# Designing a minibinder for the SPOC domain of Msx2-interacting protein

The target is the SPOC domain of mouse Msx2-interacting protein.

Target sequence: MVQLLKKYPIVWQGLLALKNDTAAVQLHFVSGNNVLAHRSLPLSEGGPPLRIAQRMRLEASQLEGVARRMTVETDYCLLLALPCGRDQEDVVSQTESLKAAFITYLQAKQAAGIINVPNPGSNQPAYVLQIFPPCEFSESHLSRLAPDLLASISNISPHLMIVIASV

The site includes a strand running from A53 to R57, the basic side chains of K19, R55, R57 and K109, and a largely nonpolar surface formed by M56, I114, V128, A165 and V167. A loop carrying P118 borders it.

The starting binder has 63 residues: SEHTFDSLRERVRRYFAARGDMRRFESVLDFFEDEEGKLMSSRELAQNVRLLKFLFGVEIPAN

Predicted complex (target, then binder):
């Protein structure tokens, strides 16, 4: 447990938002370039939520592009999103919210969520977050890159995989 | 004057149609909907041209 947090440190805590729903998550750095997380994510405390506003269907050509980018360590940041909360009862509530409002929605749409992060003072994109529900693609990559972390969460534990890239 | 953003969606449709890949265009359609399933305006879509290139490899020619 503690050793896994040293290997996969939490780099952000905050709210995901989709429609009128929120879920509190902690983001564990798995692999790649963590500077992308520092530059793209808002302040953890008091900052705005990460709002999923668009989708990208999980089609082979798009997934191949994501996988190809992940072969270049400087070009991506891979994060694992897990529910979090103030206490155990809150964690249960946030876990249900993440599952019901985010995972179910993305799986039904067969899509990753997309968050566009513009440069400060610009409407031009600077970073993109691709937010994958549990699926063959995300679980395959997590099993390869963080098998010990994936094994430490329960088999049915709700999670999201987040890939950050510069645009 | 007005480089009429008549429809970024239509320009993307033509892109895939010219390549004989309308099945792939249909899989891209989710990108043109917001989280509520409402189609984005042409203006909102124009702000996403770089994302279209980044995510889908769609090269939208400038005028």
């Amino acid at each position: 447990m503690v050793q896994l947090l040293k290997k996969y440190p939490i780099v952000w805590q905050g709210l995901l938002a989709l429609k009128n729903d929120t879920a509190a998550v902690q983001l564990h750095f798995v692999s790649g370039n963590n500077v992308l997380a520092h530059r793209s994510l808002p302040l953890s405390e008091g900052g705005p939520p990460l709002r999923i506003a668009q989708r990208m269907r999980l089609e082979a050509s798009q997934l191949e592009g994501v996988a190809r980018r992940m072969t270049v360590e400087t070009d991506y940041c891979l994060l694992l999103a897990l529910p979090c909360g103030r206490d155990q009862e809150d964690v249960v509530s946030q876990t249900e919210s993440l599952k019901a409002a985010f995972i179910t929605y993305l799986q039904a749409k067969q899509a990753a969520g997309i968050i566009n992060v513009p440069n400060p003072g610009s409407n031009q994109p600077a970073y993109v977050l691709q937010i994958f529900p549990p699926c063959e693609f995300s679980e395959s990559h997590l099993s390869r890159l963080a098998p010990d972390l994936l094994a430490s969460i329960s088999n049915i534990s709700p999670h999201l995989m987040i890939v950050i890239a510069s645009v | 004057s007005e480089h009429t953003f008549d429809s970024l969606r239509e320009r993307v449709r033509r892109y895939f149609a010219a390549r004989g890949d309308m099945r792939r265009f249909e899989s891209v359609l989710d990108f043109f909907e917001d989280e509520e399933g409402k189609l984005m305006s042409s203006r909102e879509l124009a702000q996403n041209v770089r994302l279209l290139k980044f995510l889908f490899g769609v090269e939208i020619p400038a005028n």

It meets the target through helix 2, helix 3 and the loop between them. Mutations always refer to the binder, and each candidate is built on the working design, the best found so far. All structures and outcomes here are predictions from a structural model and have not been checked by experiment.

## Candidate 1

Problem: Would ordering F31Q/L55D give a better binder than the starting design?

Solution: No, it is predicted to be far worse. Originally, binder F31 rests against target Q54 and forms a backbone hydrogen bond with it, while binder L55 lies against target I114 and Q130. With both made polar, the binder cannot be placed reliably. Lost hydrophobic packing is a plausible cause, though neither mutation is tested alone. The starting design stays.

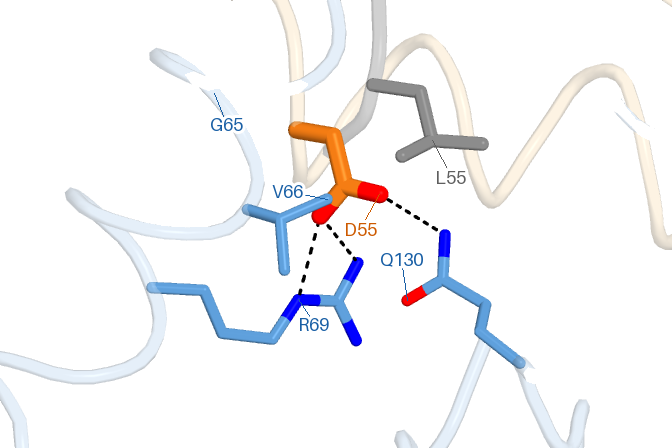
L55D near target G65, V66, R69 and Q130, with the old binder laid onto the new pose, the old side chain gray, the new one orange and target residues blue. These views use one predicted model apiece and draw its polar contacts as dashes; some don't hold up in repeat predictions, and the text doesn't count them.

## Candidate 2

Problem: Does the R24N/N48S variant gain or lose affinity for the target?

Solution: Neither; predicted affinity is about the same. Binder R24 in helix 2 hydrogen-bonds to target S61 and Q62, and binder N48 in helix 3 to target Q54. The shorter replacements make no lasting contact, so these bonds appear dispensable, or are offset by new backbone bonds to target R55. Neither mutation is kept.

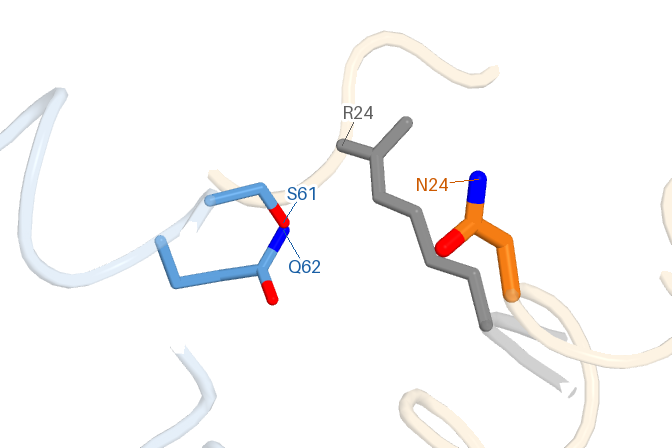
R24N beside target S61 and Q62.

## Candidate 3

Problem: Suppose someone swaps in E35D/Q47L. Is that an upgrade for binding?

Solution: No, the prediction is more of a wash. In the binder's loop, E35 touches target L18 and K19 and makes backbone hydrogen bonds with target A53 and Y105, whereas the shorter aspartate only grazes target Q54 and R55. In helix 3, leucine replaces a scarcely engaged glutamine and settles against target P118, N123, Q124 and P125. Loss and gain may cancel, and the working design is unchanged.

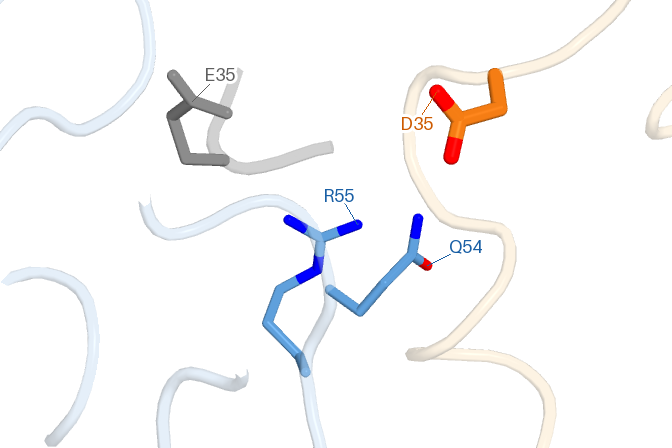
E35D near target Q54 and R55, with the old binder overlaid on the new pose.

## Candidate 4

Problem: What binding outcome is expected for S27H/L51W relative to the working design?

Solution: Binding is likely impaired. Binder S27 lies against target R57 and E59, and histidine hydrogen-bonds to both. Binder L51 sits on target N116, P125 and V128, while tryptophan leaves P125 and adds target V117, P118 and V167. The pose shifts, which suggests that the larger rings win their contacts at a cost to the overall fit. Both mutations are dropped.

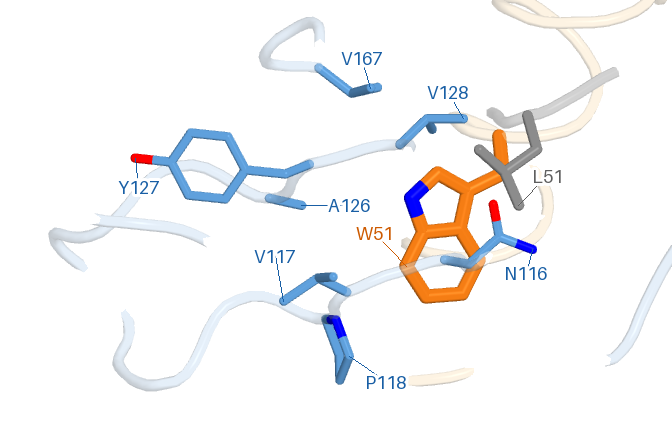
L51W among target N116, V117, P118, A126, Y127, V128 and V167.

## Candidate 5

Problem: Is binding to the target enhanced by Q47E/N48Q?

Solution: Yes, predicted binding is greatly enhanced. Binder position 47 moves from brushing target N123 and P125 to resting on P118, while position 48 loses its hydrogen bond to target Q54. Meanwhile, binder D30, F31 and E33 gain backbone hydrogen bonds with target R55. Helix 2 may be better seated along the strand, but Candidate 2 gains two of these bonds without benefit, so the contacts do not fully explain the result. Both mutations enter the working design.

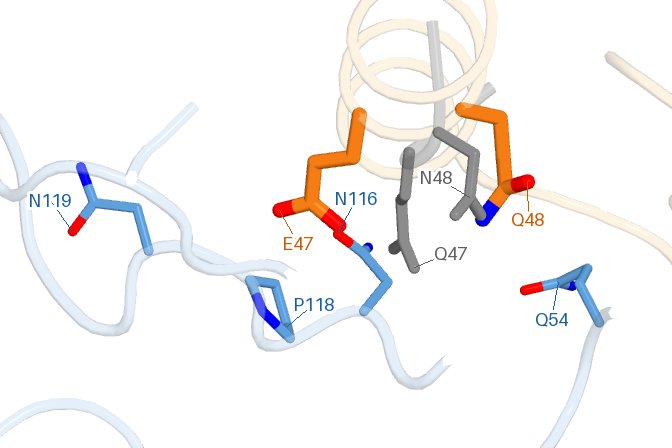
Q47E/N48Q near target Q54, N116, P118 and N119, with the old binder overlaid on the new pose.

## Candidate 6

Problem: What is the likely effect of R43E/E47M?

Solution: Likely no real change. In helix 3, binder R43 hydrogen-bonds to the backbone of target N119, whereas glutamate only skims target G121. Methionine at 47 gives up target P118 for light contact with N116 and A126. These contacts with the target's loop seem replaceable, at least in this pairing. The working design keeps R43 and E47.

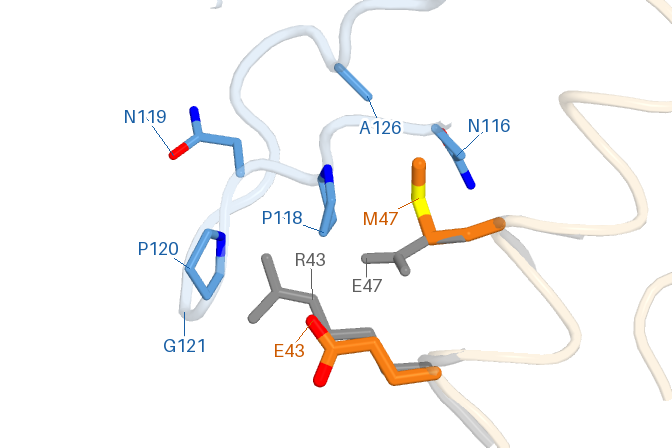
R43E/E47M near target N116, P118, N119, P120, G121 and A126.

## Candidate 7

Problem: Would ordering S7G/E35Q give a better binder than the working design?

Solution: Yes, it is predicted to be slightly better. Binder position 7, in helix 1, has no stable target contact before or after. At 35, neutral glutamine trades a hydrogen bond to target Q54 for one to the backbone of A53. Binder Q48 now bonds to target Q54, and binder D34 gains a salt bridge with target R55. A better arranged loop could explain the gain, though S7G may contribute. Both are carried forward.

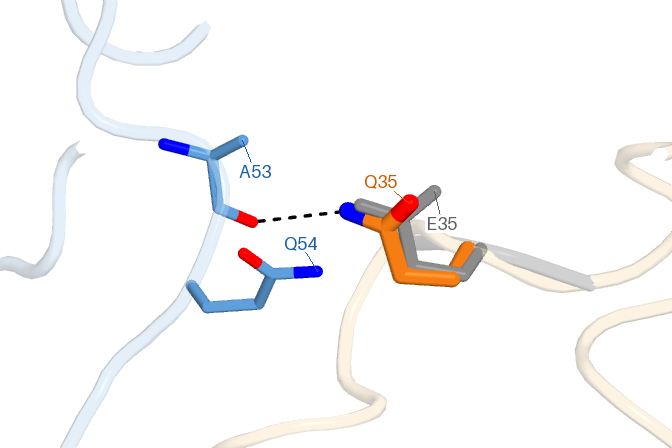
E35Q beside target A53 and Q54.

## Candidate 8

Problem: Does Q35N/Q48N gain or lose affinity?

Solution: Neither; computed affinity is essentially unchanged. Each side chain shortens by one carbon but keeps its amide, so binder position 35 still bonds to the backbone of target A53, and position 48 to target Q54. Those preserved bonds may explain the tolerance. Both glutamines stay.

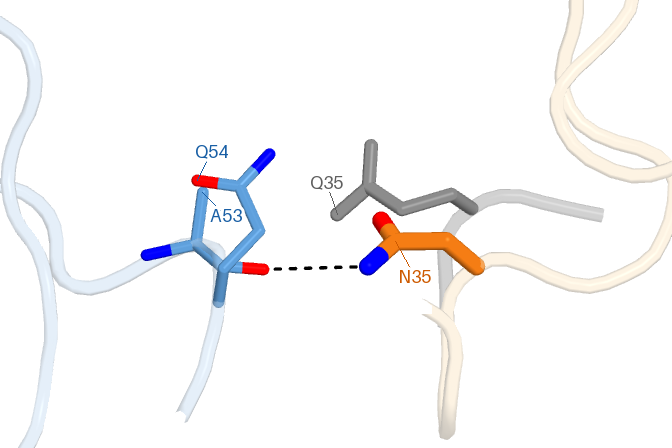
Q35N beside target A53 and Q54.

## Candidate 9

Problem: Suppose S27Y/E47L is swapped in. Is that an upgrade?

Solution: No, it is a predicted downgrade. Binder S27 hydrogen-bonds to target E59, while tyrosine lies against target R57 and E59 without that bond. Leucine at 47 touches target P118 just as glutamate does, but has no charge. Either bulk at 27 or the lost charge could be responsible, and neither mutation is kept.

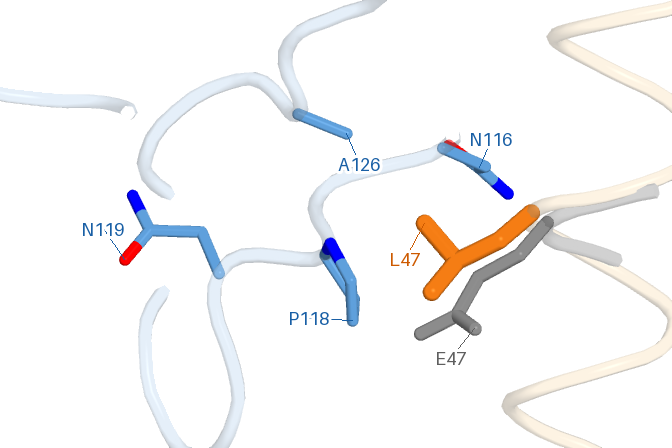
E47L near target N116, P118, N119 and A126.

## Candidate 10

Problem: How is R43A/Q48N expected to bind relative to the working design?

Solution: Binding is likely impaired. Binder R43 only brushes target P120 and G121, and alanine loses even that. Asparagine at 48 retains the hydrogen bond to target Q54. Elsewhere, binder E33 loses its salt bridge with target K109 and its backbone bond with target R55. The local changes explain little, so the cost may be indirect. The working design stands.

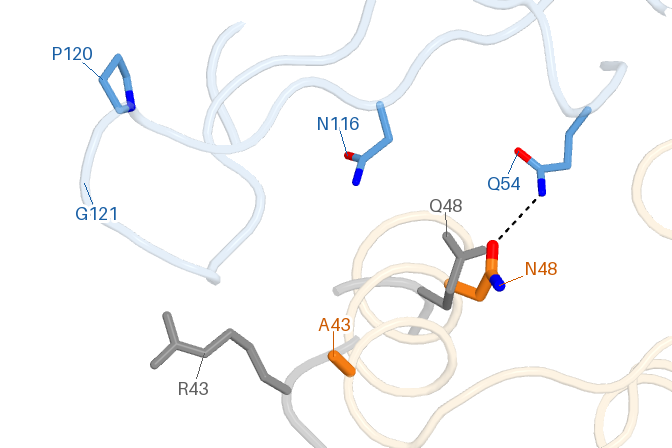
R43A/Q48N near target Q54, N116, P120 and G121.

## Candidate 11

Problem: Does H3Y/Q35M enhance binding to the target?

Solution: Yes, modelled binding is slightly enhanced. Binder position 3, near the N-terminus, makes no lasting target contact in either form. Methionine at 35 gives up the hydrogen bond to target A53 and lays its flexible, nonpolar chain against target Q54. Binder D30 gains a salt bridge with target R55, and binder D34 a hydrogen bond to target Y105. These additions may account for the gain, though the mutations cannot be credited separately. Both join the working design.

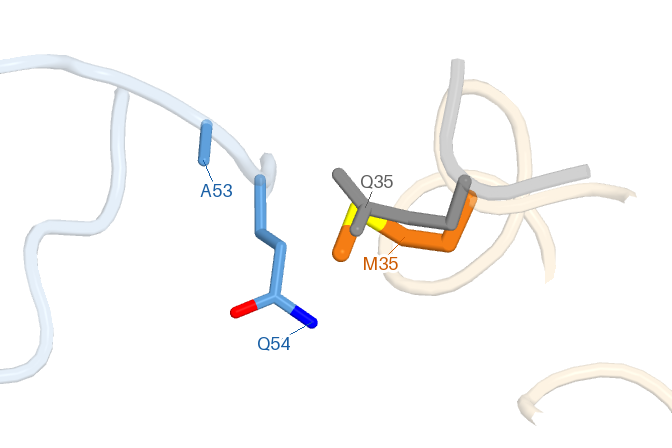
Q35M beside target A53 and Q54.

## Candidate 12

Problem: What is the likely effect of S27K/D30E?

Solution: Likely a loss in binding. Lysine at 27 touches target E59, as serine does. Binder D30 forms salt bridges with both target R55 and R57, but the longer glutamate keeps only the bridge to R55. Aspartate may fit this arginine pair better, and lysine may be unwelcome near so much positive charge. The pair is discarded.

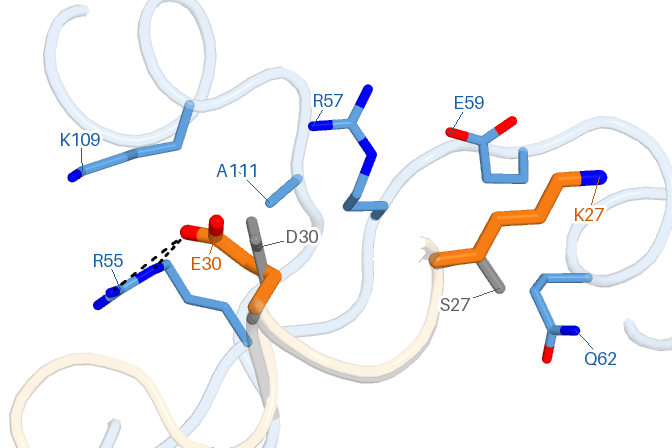
S27K/D30E near target R55, R57, E59, Q62, K109 and A111.

## Candidate 13

Problem: Would ordering S27K/L55M give a better binder?

Solution: No, it is predicted to be worse. Here lysine adds a salt bridge with target E59, but binder D30 loses its bridge to target R55. Methionine at 55 keeps leucine's contact with target I114, leaves Q130 for M56, and makes a backbone hydrogen bond with target Q62. The new contacts apparently fail to repay the old ones, and the working design is retained.

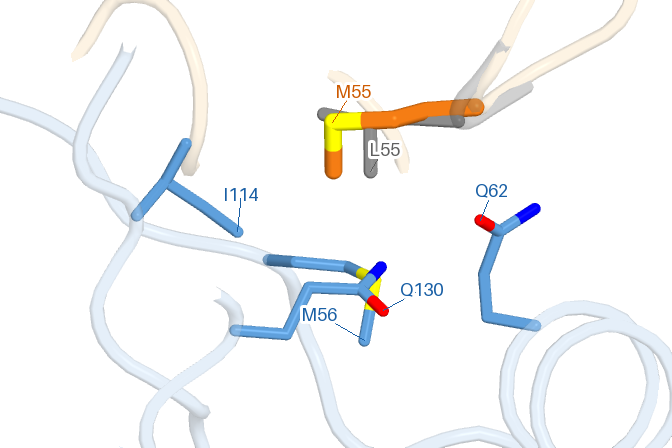
L55M among target M56, Q62, I114 and Q130.

## Candidate 14

Problem: Does F54H/L55T gain or lose affinity?

Solution: It loses predicted affinity. Binder F54 covers target R69, V128, A165 and V167, while histidine adds a hydrogen bond to R69 but leaves A165. Threonine at 55 touches target M56 in place of I114 and Q130. Smaller, more polar side chains probably suit this nonpolar surface less well, and neither is adopted.

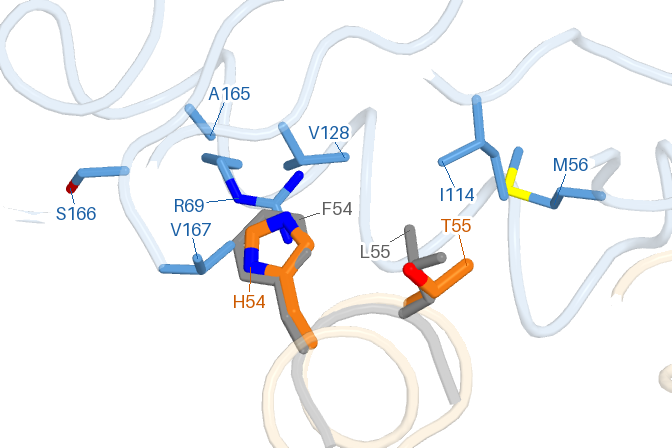
F54H/L55T among target M56, R69, I114, V128, A165, S166 and V167.

## Candidate 15

Problem: Would swapping in Q48N/L55M be an upgrade for binding?

Solution: No, it is a large predicted downgrade. Asparagine at 48 keeps the bond to target Q54, and methionine again trades target Q130 for M56. Binder D30, D34 and M35 lose interactions with target R55, Y105 and Q54, respectively. Since Q48N is tolerated in Candidate 8, losing branched leucine is a reasonable suspect, but Q48N also appears in the weaker Candidate 10. The working design is unchanged.

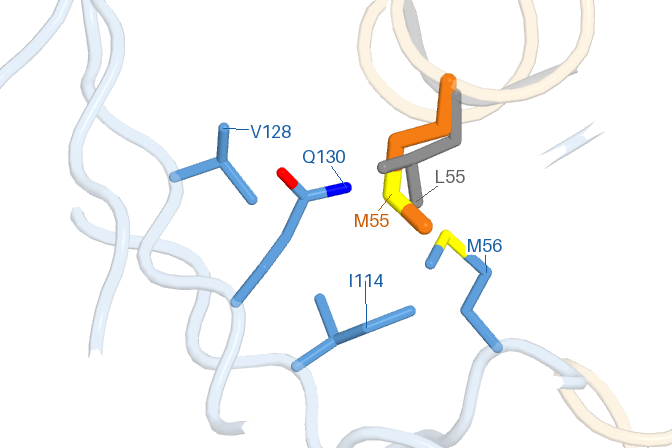
L55M among target M56, I114, V128 and Q130.

## Candidate 16

Problem: What outcome is expected for D30P/E47F relative to the working design?

Solution: Binding is likely impaired. Proline at 30 touches target R55 and R57 but cannot form aspartate's salt bridges, and it may strain helix 2. At 47, phenylalanine leaves target P118 for N116, A126 and V167. Binder E33 also loses its bridge to target K109, so weaker charge pairing is a plausible cause. Neither mutation is kept.

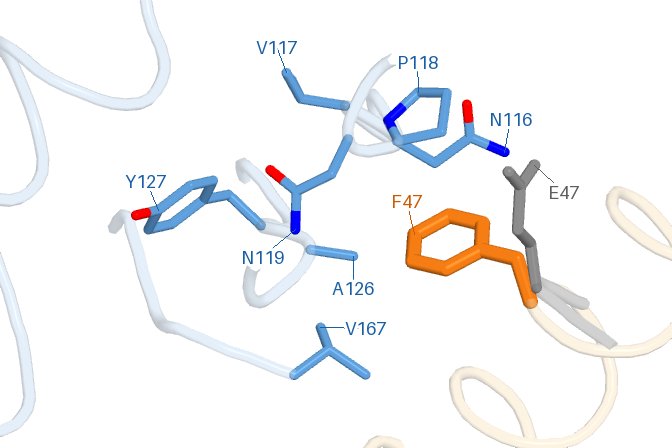
E47F near target N116, V117, P118, N119, A126, Y127 and V167.

## What the target wants from a binder

The best design is Candidate 11, which carries H3Y/S7G/E35M/Q47E/N48Q. Its interface is modelled with confidence, and it is predicted to bind far better than the start.

Final sequence: SEYTFDGLRERVRRYFAARGDMRRFESVLDFFEDMEGKLMSSRELAEQVRLLKFLFGVEIPAN

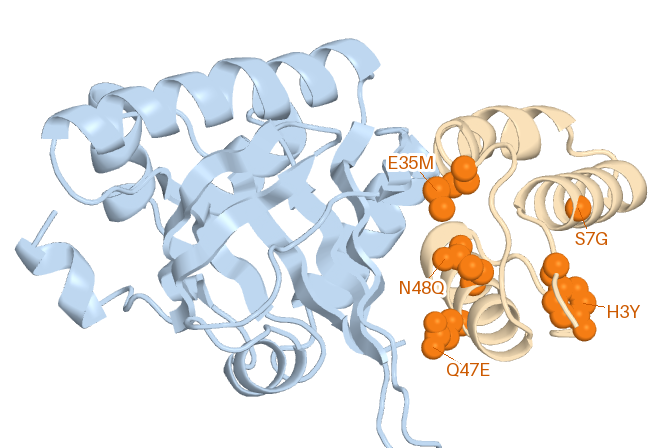
The final complex, with the target pale blue, the binder pale orange and side chains that differ from the start as orange spheres.

The predictions favor acidic side chains in helix 2 and the following loop. Binder D30 pairs with target R55 and R57, binder E33 with target R55 and K109, and binder D34 with target K19 and R55. Binder F31 adds a backbone bond to the target strand and joins binder M35 and Q48 around target Q54.

In helix 3, they favor nonpolar side chains of the original shapes: L51 on target N116 and V128, F54 on the surface around target V128 and V167, and L55 on target I114 and Q130. Binder F56, never varied, rests on target M56 and Q62. The largest predicted gain comes from binder E47 and Q48 together, although each can be replaced in some pairings.

The predictions disfavor large residues at binder position 27, tryptophan at 51, replacing D30 or L55, and making F31 or F54 polar. Each warning rests on paired mutations, so the cost of any single change remains uncertain.